Designing a nanobody against an archaeal cupin type-2 domain-containing protein

Target, a cupin type-2 domain-containing protein from Archaea: MRTDTEVYNVNDILEIMSKDGDWCCTFLQSRSMDAGVLRLKPGEDDPQSPHVNDEIYYIIKGDGFITIEGKDVPIKEGSVIFVPAKAKHKFHSNTKELIALYIFAGRDEDITS

Starting nanobody, numbered sequentially along the chain: QVQLQESGGGLVQAGGSLRLSCAASGSILRIPAMGWYRQAPGKEREQVAGIDRFGDTIYADSVKGRFTISRDNDTVYLQMNSLKPEDTAVYYCAASHFPDPGLPPGKVYWGQGTQVTVSS

The predicted pose of the binder on its target:
């Protein structure tokens, strides 16, 4: 459950992910968004499907590529990536651990109600 | 640490309907995405349907128009109508901490499965 106001530290989230063996952790859920951290080791498949709504990624650590609708775009620490609704996308070709913050929007219907 | 418990499987004649349900427990937050997979004897496990916390859904082409996924908090349902013998399989509930209704199979929590058998 979302608290009213919360400050998070990515290193704390990553520690939880390591203990649980998870590739991702959604740590914040509001009416209009889910936010979390993902971690992909080199050679690990990014199994994502197109999401119905808009997404933002912020690259916390690592480098590599993201394919968006068939076009490869280089990314690195500090990259901010907007993936519009329904776009196919996949992170790949990271030679080191790739860590990203993700923010997934909810549906417009939920936001306006 | 998420635990999933399926119910609602069974034997049904072709053209009939079944409703599967699955309750998740052990998560502090709402499960970001839940769904259903199935595995017929001698075949690979395939995704049937998925749903995220916002109600966004996806379906396998083979079940579109016949199956409906829905969700109430951390309980997910699969309404299966117009069942065919080829729908015979073990159906697995799946849950993911990632908010993607595509539920990648190597990164999810699984239930123990419930058998659905459709007789001709």
């Amino acid at each position: 459950m979302r608290t009213d106001t919360e400050v998070y530290n990515v290193n704390d989230i990553l520690e939880i992910m390591s203990k649980d063996g998870d590739w991702c952790c959604t740590f914040l859920q509001s009416r209009s968004m889910d936010a979390g951290v993902l971690r992909l080791k080199p050679g690990e498949d990014d199994p994502q499907s197109p999401h119905v709504n808009d997404e933002i990624y912020y690259i916390i650590k690592g480098d590599g590529f993201i394919t968006i609708e068939g076009k490869d775009v280089p990314i690195k620490e500090g990259s901010v990536i907007f993936v519009p609704a329904k776009a196919k996308h996949k992170f790949h070709s990271n030679t080191k651990e790739l860590i990203a913050l993700y923010i997934f929007a909810g549906r417009d219907e939920d936001i306006t109600s | 640490q998420v635990q999933l418990q399926e119910s609602g499987g069974g034997l049904v004649q072709a053209g009939g309907s079944l409703r599967l349900s699955c309750a998740a427990s052990g998560s502090i937050l709402r499960i970001p995405a839940m769904g259903w997979y199935r595995q017929a004897p001698g075949k690979e496990r395939e995704q049937v349907a998925g749903i995220d916390r916002f109600g966004d859904t996806i379906y396998a082409d083979s079940v579109k128009g016949r199956f409906t996924i829905s969700r109430d908090n951390d309980t997910v349902y699969l309404q299966m109508n117009s069942l065919k013998p080829e729908d015979t399989a073990v159906y697995y509930c799946a849950a993911s901490h990632f908010p993607d209704p595509g539920l990648p199979p190597g990164k999810v929590y699984w239930g123990q499965g419930t058998q659905v058998t459709v007789s001709s």

The complexes described here were modeled, and every binding outcome is a prediction drawn from them rather than a measurement.

Candidate 1. The starting nanobody received Arg30Lys in CDR1 and His97Asn, Asp100Ser and Pro105Glu in CDR3. Predicted binding improved. Asn97 kept the backbone hydrogen bond to target Thr26 and added a bond to Asp22, while Ser100 traded a bond to the target's Ser49 backbone for hydrogen bonding and packing with His51. Lys30 preserved a backbone bond to target Gln29, and Glu105 only grazed Pro47. The new CDR3 contacts may explain the gain, and all four mutations were carried forward.

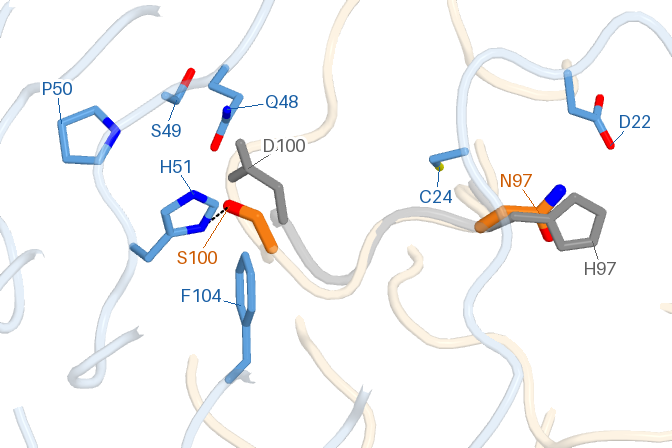
His97Asn and Asp100Ser near target Asp22, Ser49 and His51, with old side chains gray, new ones orange and target residues blue. Dashes in these pictures mark polar contacts in a single prediction; only those that persist from model to model count as bonds in the text.

Candidate 2. Phe54Asp and Gly55Tyr, both in CDR2, had a strongly negative predicted effect, and no reliable complex emerged. Phe54 had lain against target Ser32, Met33, Asp34, Gly106 and Arg107, and both binder residues had bonded to Arg107 through their backbones. Aspartate probably fitted poorly because it replaced a broad nonpolar ring with negative charge near Asp34, and tyrosine may have crowded the loop.

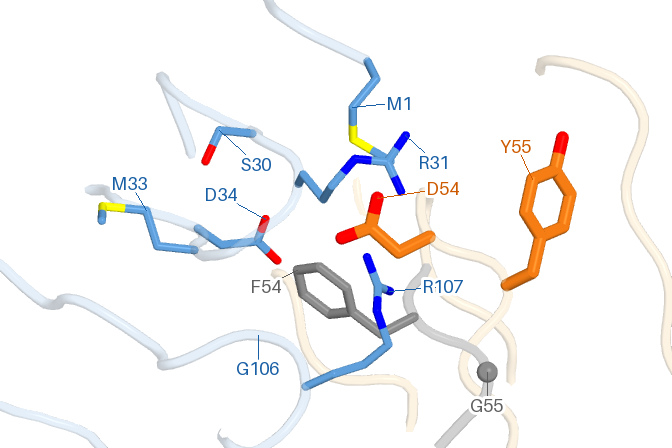
Phe54Asp and Gly55Tyr near target Met33, Asp34, Gly106 and Arg107.

Candidate 3. Arg53Leu and Ile58Glu in CDR2, with Asn97Tyr and Tyr109Pro in CDR3, underperformed badly in silico. The binder could not be placed with confidence. Arg53 had formed a salt bridge with target Asp34 and hydrogen bonds to the Ser30 and Met33 backbone, which a leucine side chain cannot do. Both binder residues bonded to target Asp22 were replaced too, so the loss may have had several causes. Ile58 had been marginal.

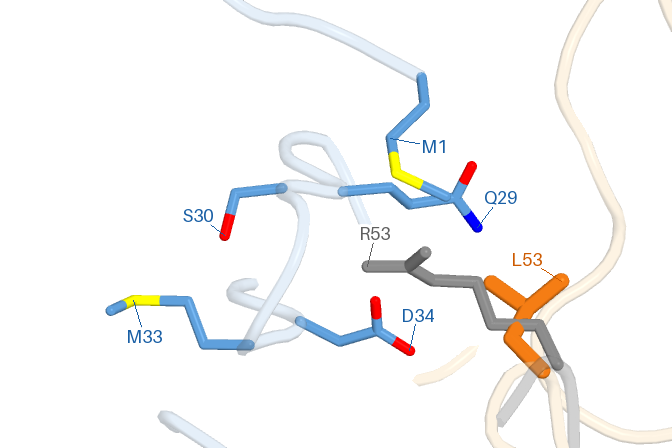
Arg53Leu, overlaid on the earlier pose, near target Ser30, Met33 and Asp34.

Candidate 4. Arg53Tyr, Phe54Ala, Gly55Pro and Ser100Asp were together predicted to be deleterious. The binding mode was uncertain, leaving only the old contacts as a guide. Tyrosine could not keep the salt bridge to target Asp34, alanine offered little of the ring's packing surface, and proline may have distorted the CDR2 backbone beside target Arg107.

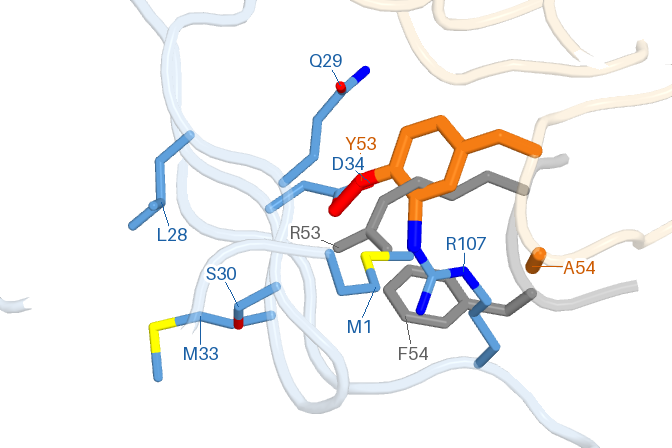
Arg53Tyr and Phe54Ala near target Gln29, Met33, Asp34 and Arg107.

Candidate 5. With Pro32Tyr in CDR1 and Phe98Ile, Ser100His and Lys107Met in CDR3, predicted affinity decreased sharply. No dependable pose was found. Phe98 had occupied a largely aromatic pocket lined by target Trp23, Cys24, Leu38, Gln48, His51, Tyr102 and Phe104, which a shorter, branched isoleucine would probably fill poorly. Methionine also lacked the charge for Lys107's salt bridge to target Glu44.

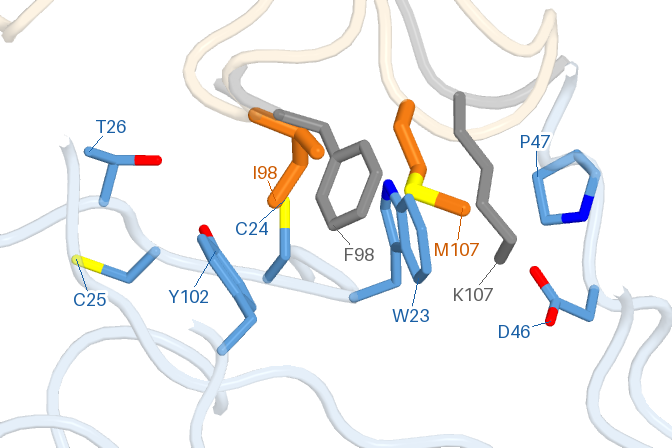
Phe98Ile and Lys107Met, overlaid on the earlier pose, near target Trp23, Cys24, Pro47 and Tyr102.

Candidate 6. Lys30Arg, Asn97Thr, Ser100Asp and Gly102Glu reduced predicted binding relative to the best design so far. Thr97 bonded to the target's Cys24 backbone instead of Asp22. Asp100 still packed against target His51 but moved its hydrogen bond to the Ser49 backbone. Glu102 also reached Ser49, while binder Pro104 lost touch with Trp23. The added negative charge may have been unwelcome on this acidic target.

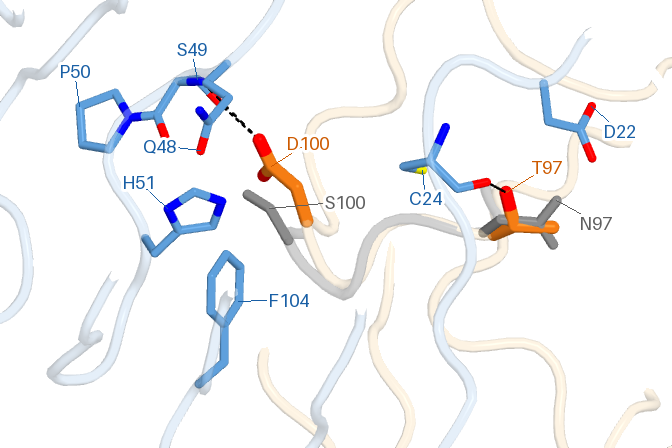
Asn97Thr and Ser100Asp near target Asp22, Cys24, Ser49 and His51.

Candidate 7. Pro32Phe in CDR1 and Thr57Leu in CDR2 were predicted to be highly deleterious, and the model settled on no convincing arrangement. Thr57 had no lasting contact with the target, whereas Pro32 had rested on target Thr26. That made position 32 the likelier cause, since a large ring could both crowd the target strand and alter a loop shaped by proline.

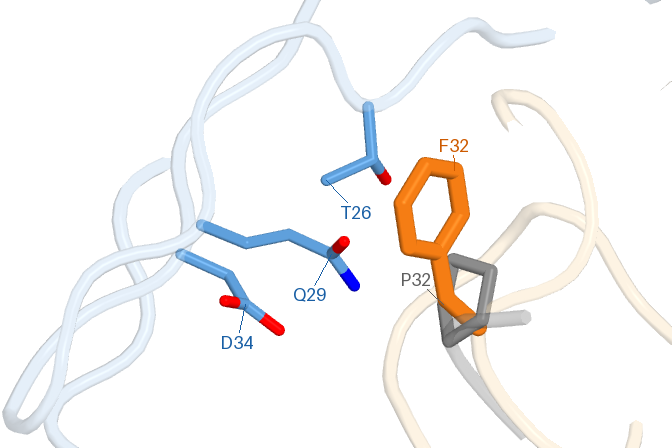
Pro32Phe near target Thr26, Gln29 and Asp34.

Candidate 8. Leu29Tyr in CDR1 and Ser100Asn in CDR3 outperformed the best design so far in silico. Asn100 stayed against target His51 and now hydrogen bonded to the backbone of Ser49 and Pro50, a role that suits a neutral amide. Tyr29 kept the packing on target Phe27 but not Gln29, and Arg53 lost its packing on Asp34 while retaining the salt bridge. The contacts pointed toward Asn100, though it was not tested alone. Both mutations were kept.

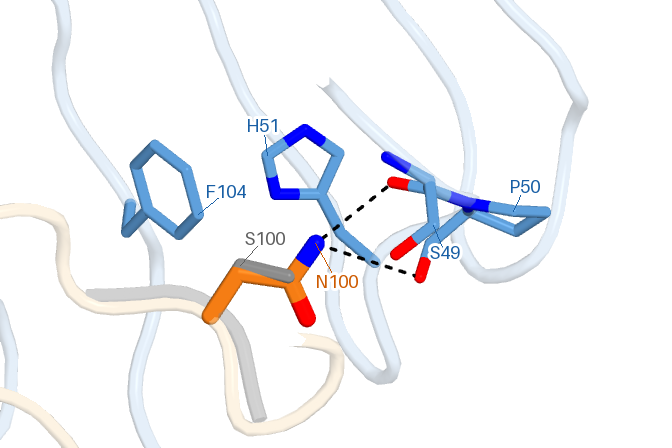
Ser100Asn near target Ser49, Pro50 and His51.

Candidate 9. For Phe54Tyr, Asn97Thr, Pro99Val and Glu105Ser, the predicted effect was strongly negative. There was no trustworthy pose to inspect. Pro99 had nestled against target Asp34, Tyr102 and Phe104, and its rigid ring may also have positioned the neighboring Phe98. Asn97, which had bonded to target Asp22, was replaced as well, so the result could not be pinned on the extra hydroxyl at position 54.

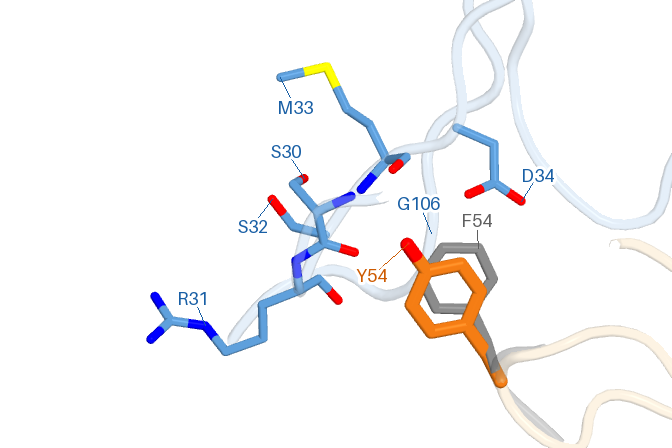
Phe54Tyr, overlaid on the earlier pose, near target Ser32, Met33, Asp34 and Gly106.

Candidate 10. Pro32Arg, Phe98Tyr, Pro99Tyr and Leu103Met greatly reduced predicted binding, leaving the binder's position unresolved. Leu103 had made no consistent contact, but the other mutations all enlarged residues that already touched the target. Adjacent tyrosines probably overfilled the space by target Tyr102 and Phe104, and arginine may have been too long beside target Thr26.

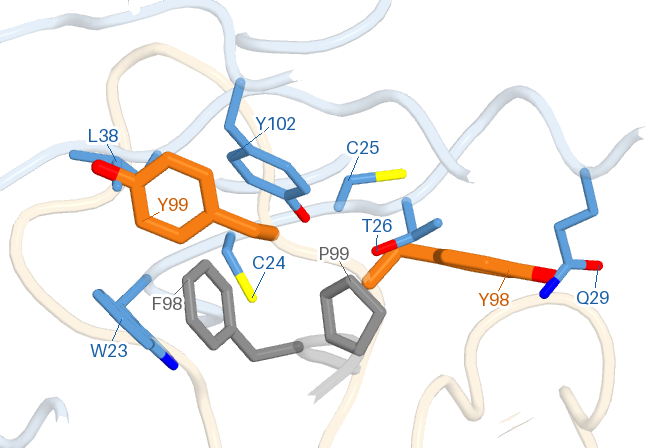
Phe98Tyr and Pro99Tyr, overlaid on the earlier pose, near target Trp23, Cys24, Leu38 and Tyr102.

Candidate 11. Lys30Arg, Arg53Gly, Asn97Arg and Asn100Asp underperformed in silico. Arg97 formed salt bridges with target Asp20 and Asp22, but Gly53 gave up all of the old arginine's contacts, and binder Phe54 lost its backbone bond to Arg107. Asp100 bonded to target Ser49 but no longer to Pro50. The new charge pairs apparently did not compensate for losses elsewhere.

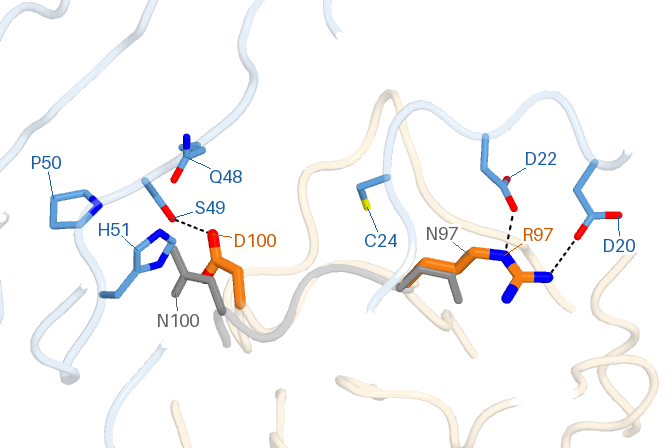
Asn97Arg and Asn100Asp near target Asp20, Asp22, Ser49 and Pro50.

Candidate 12. Predicted affinity decreased steeply with Arg53Val, Asn97Gly, Phe98Lys and Gly102Gln. The binder shifted on the target. Lys98 still touched target Trp23 and Cys24 but paired with Asp108, abandoning Tyr102 and Phe104, as might be expected of a charged group offered an aromatic pocket. Val53 kept only the packing on target Gln29, Gly97 lost the bond to Asp22, and Gln102 had no stable partner.

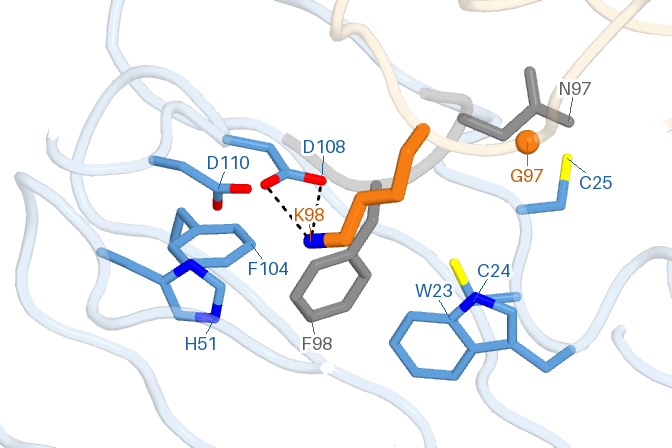
Phe98Lys and Asn97Gly near target Trp23, Cys24, Phe104 and Asp108.

Candidate 13. Arg53Ser and Asp56Asn in CDR2, with Pro101Asn and Gly102Arg in CDR3, increased predicted affinity. Ser53 replaced the salt bridge to target Asp34 with a hydrogen bond and stayed against Gln29, so arginine was dispensable. Asn56 lost a bond to target Asn53, Asn101 left Val52, and Arg102 packed against Ser49. In CDR1, Ile28, Tyr29 and Lys30 gained packing on target Ile13, Ile16 and Gln29, respectively. That closer fit, or the loss of an acidic side chain, may have helped, but the contacts gave no clear answer. All four mutations were carried forward.

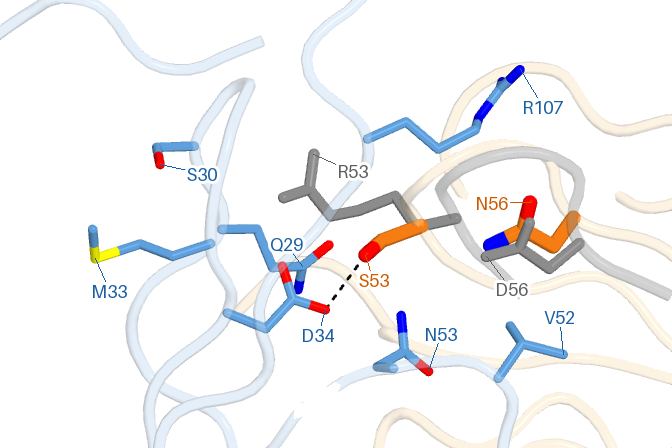
Arg53Ser and Asp56Asn near target Gln29, Asp34, Val52 and Asn53.

Candidate 14. Pro32His, Ser53Asp, Phe98His and Arg102Lys fell far below the best design so far in predicted binding. No credible complex was obtained. Asp53 would have put a negative charge where serine had bonded to target Asp34. His98 kept a ring, but a smaller, more polar one that probably suited the pocket less well, and the proline against target Thr26 was gone.

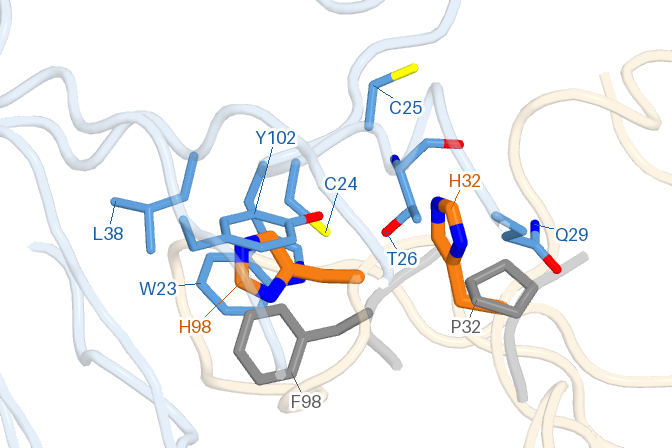
Phe98His and Pro32His, overlaid on the earlier pose, near target Trp23, Cys24, Thr26 and Tyr102.

Candidate 15. The combination of Pro32Thr, Asp52Glu, Phe54Leu and Phe98Leu was predicted to be severely deleterious. The pose moved, and Leu98 retained only target Trp23 from the pocket, suggesting that hydrophobicity alone was insufficient there. Glu52 sat close to the like charge of target Asp34. Thr32 and Leu54 kept much of the earlier packing, and Lys30 gained salt bridges to target Asp20 and Asp22, but CDR1 lost its contacts with Ile13 and Ile16.

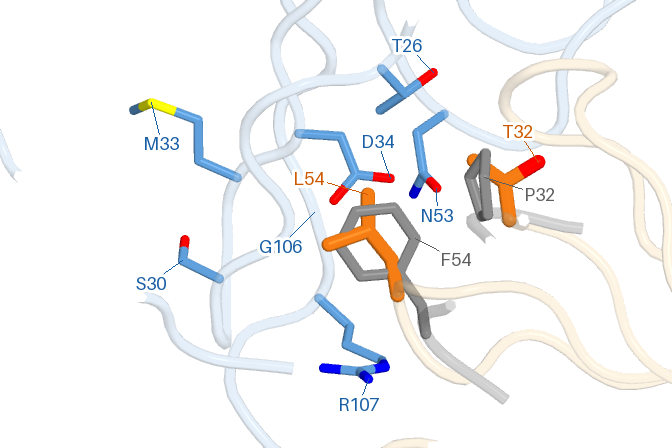
Phe54Leu and Pro32Thr near target Thr26, Met33, Asp34 and Gly106.

Candidate 16. Ile31Leu, Ser53Asn, Asn56Tyr and Tyr109Arg had a negative predicted effect. Asn53 kept the bond to target Asp34 and added one to the Ser30 backbone, Tyr56 bonded to the Arg107 backbone, and Arg109 formed a salt bridge with Asp22. Leu31 remained peripheral. Some packing was lost, including that of binder Gln1 on target Asp20 and Lys107 on Glu44, but the contacts did not readily explain the decline.

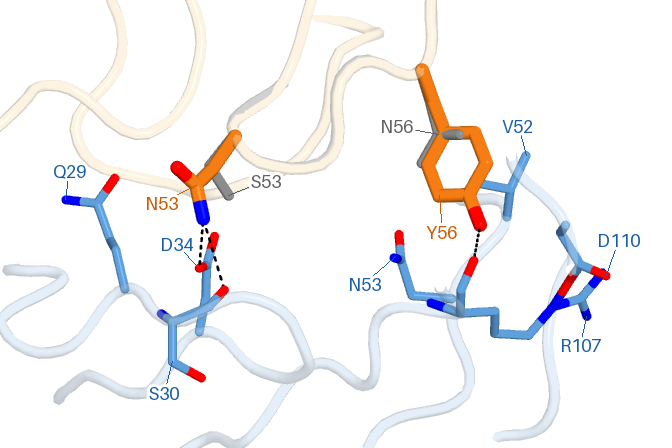
Ser53Asn and Asn56Tyr near target Ser30, Asp34, Val52 and Arg107.

Candidate 17. Phe54Thr and Tyr109Gly caused a large decrease in predicted affinity. Neither new residue maintained contact with the target. Phe54 had covered target Met33, Asp34, Ala105 and Gly106, and Tyr109 had both leaned on and bonded to Asp22. Binder Ser53 also slipped off Gln29. The smaller residues presumably could not span these gaps, although the separate cost of each remained unknown.

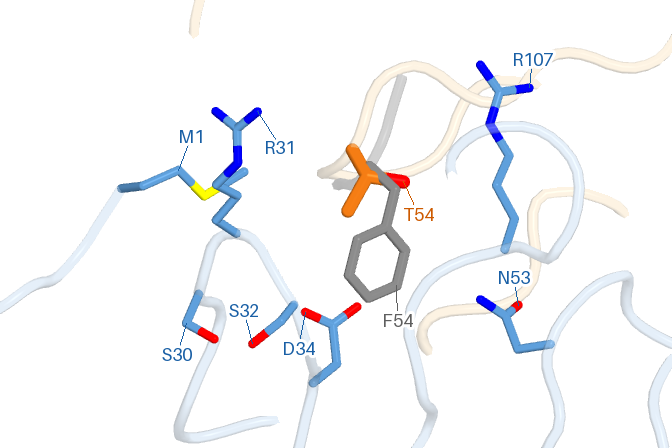
Phe54Thr near target Ser32, Asp34 and Arg107.

Candidate 18. With Lys30Ser, Asn100Lys, Arg102Pro and Pro104Arg, predicted binding was much reduced. Lys100 still touched target His51 but lacked asparagine's bonds to the Ser49 and Pro50 backbone, and positions 102 and 104 lost Ser49 and Pro47. Binder Lys107 also lost packing on target Trp23 and Glu44, while Ser30 kept only its backbone bond to Gln29. Moving a proline within CDR3 may have reshaped the loop.

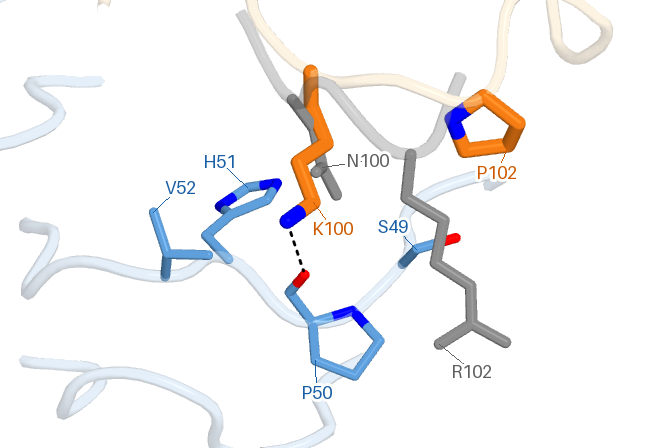
Asn100Lys and Arg102Pro near target Ser49, Pro50 and His51.

The best design overall was candidate 13, which far outperformed the starting nanobody in silico, with a moderately confident predicted interface. It carried Leu29Tyr, Arg30Lys, Arg53Ser, Asp56Asn, His97Asn, Asp100Asn, Pro101Asn, Gly102Arg and Pro105Glu.

Final sequence: QVQLQESGGGLVQAGGSLRLSCAASGSIYKIPAMGWYRQAPGKEREQVAGIDSFGNTIYADSVKGRFTISRDNDTVYLQMNSLKPEDTAVYYCAASNFPNNRLPEGKVYWGQGTQVTVSS

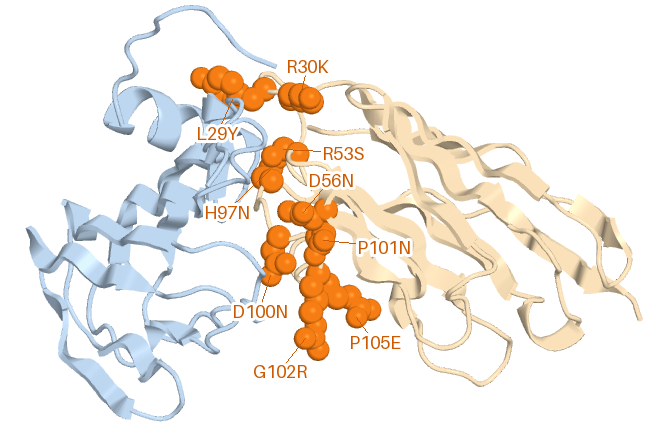
The final complex, with the target pale blue, the binder pale orange and side chains that differ from the start as orange spheres.

Because mutations always came in groups, the preferences at individual positions are inferences. The predictions favor a core of rings on the binder: Phe98 in the pocket formed by target Trp23, Tyr102 and Phe104, Pro99 beside it, Phe54 over target Met33 and Gly106, and Pro32 against target Thr26. Every candidate that replaced any of these underperformed.

Around that core, the predictions favor compact, neutral hydrogen bond donors: Ser53 for target Asp34, Asn97 for Asp22, and Asn100 for the Ser49 and Pro50 backbone. They also favor keeping Tyr109 at target Asp22, Lys107 paired with Glu44, and Ile28 and Tyr29 against the hydrophobic patch of Ile13, Ile16 and Phe27. They disfavor extra bulk at binder position 32, charged or aliphatic residues at 98, aspartate at 100, and new acidic groups near target Asp34. Added salt bridges did not rescue predicted binding when existing packing was lost.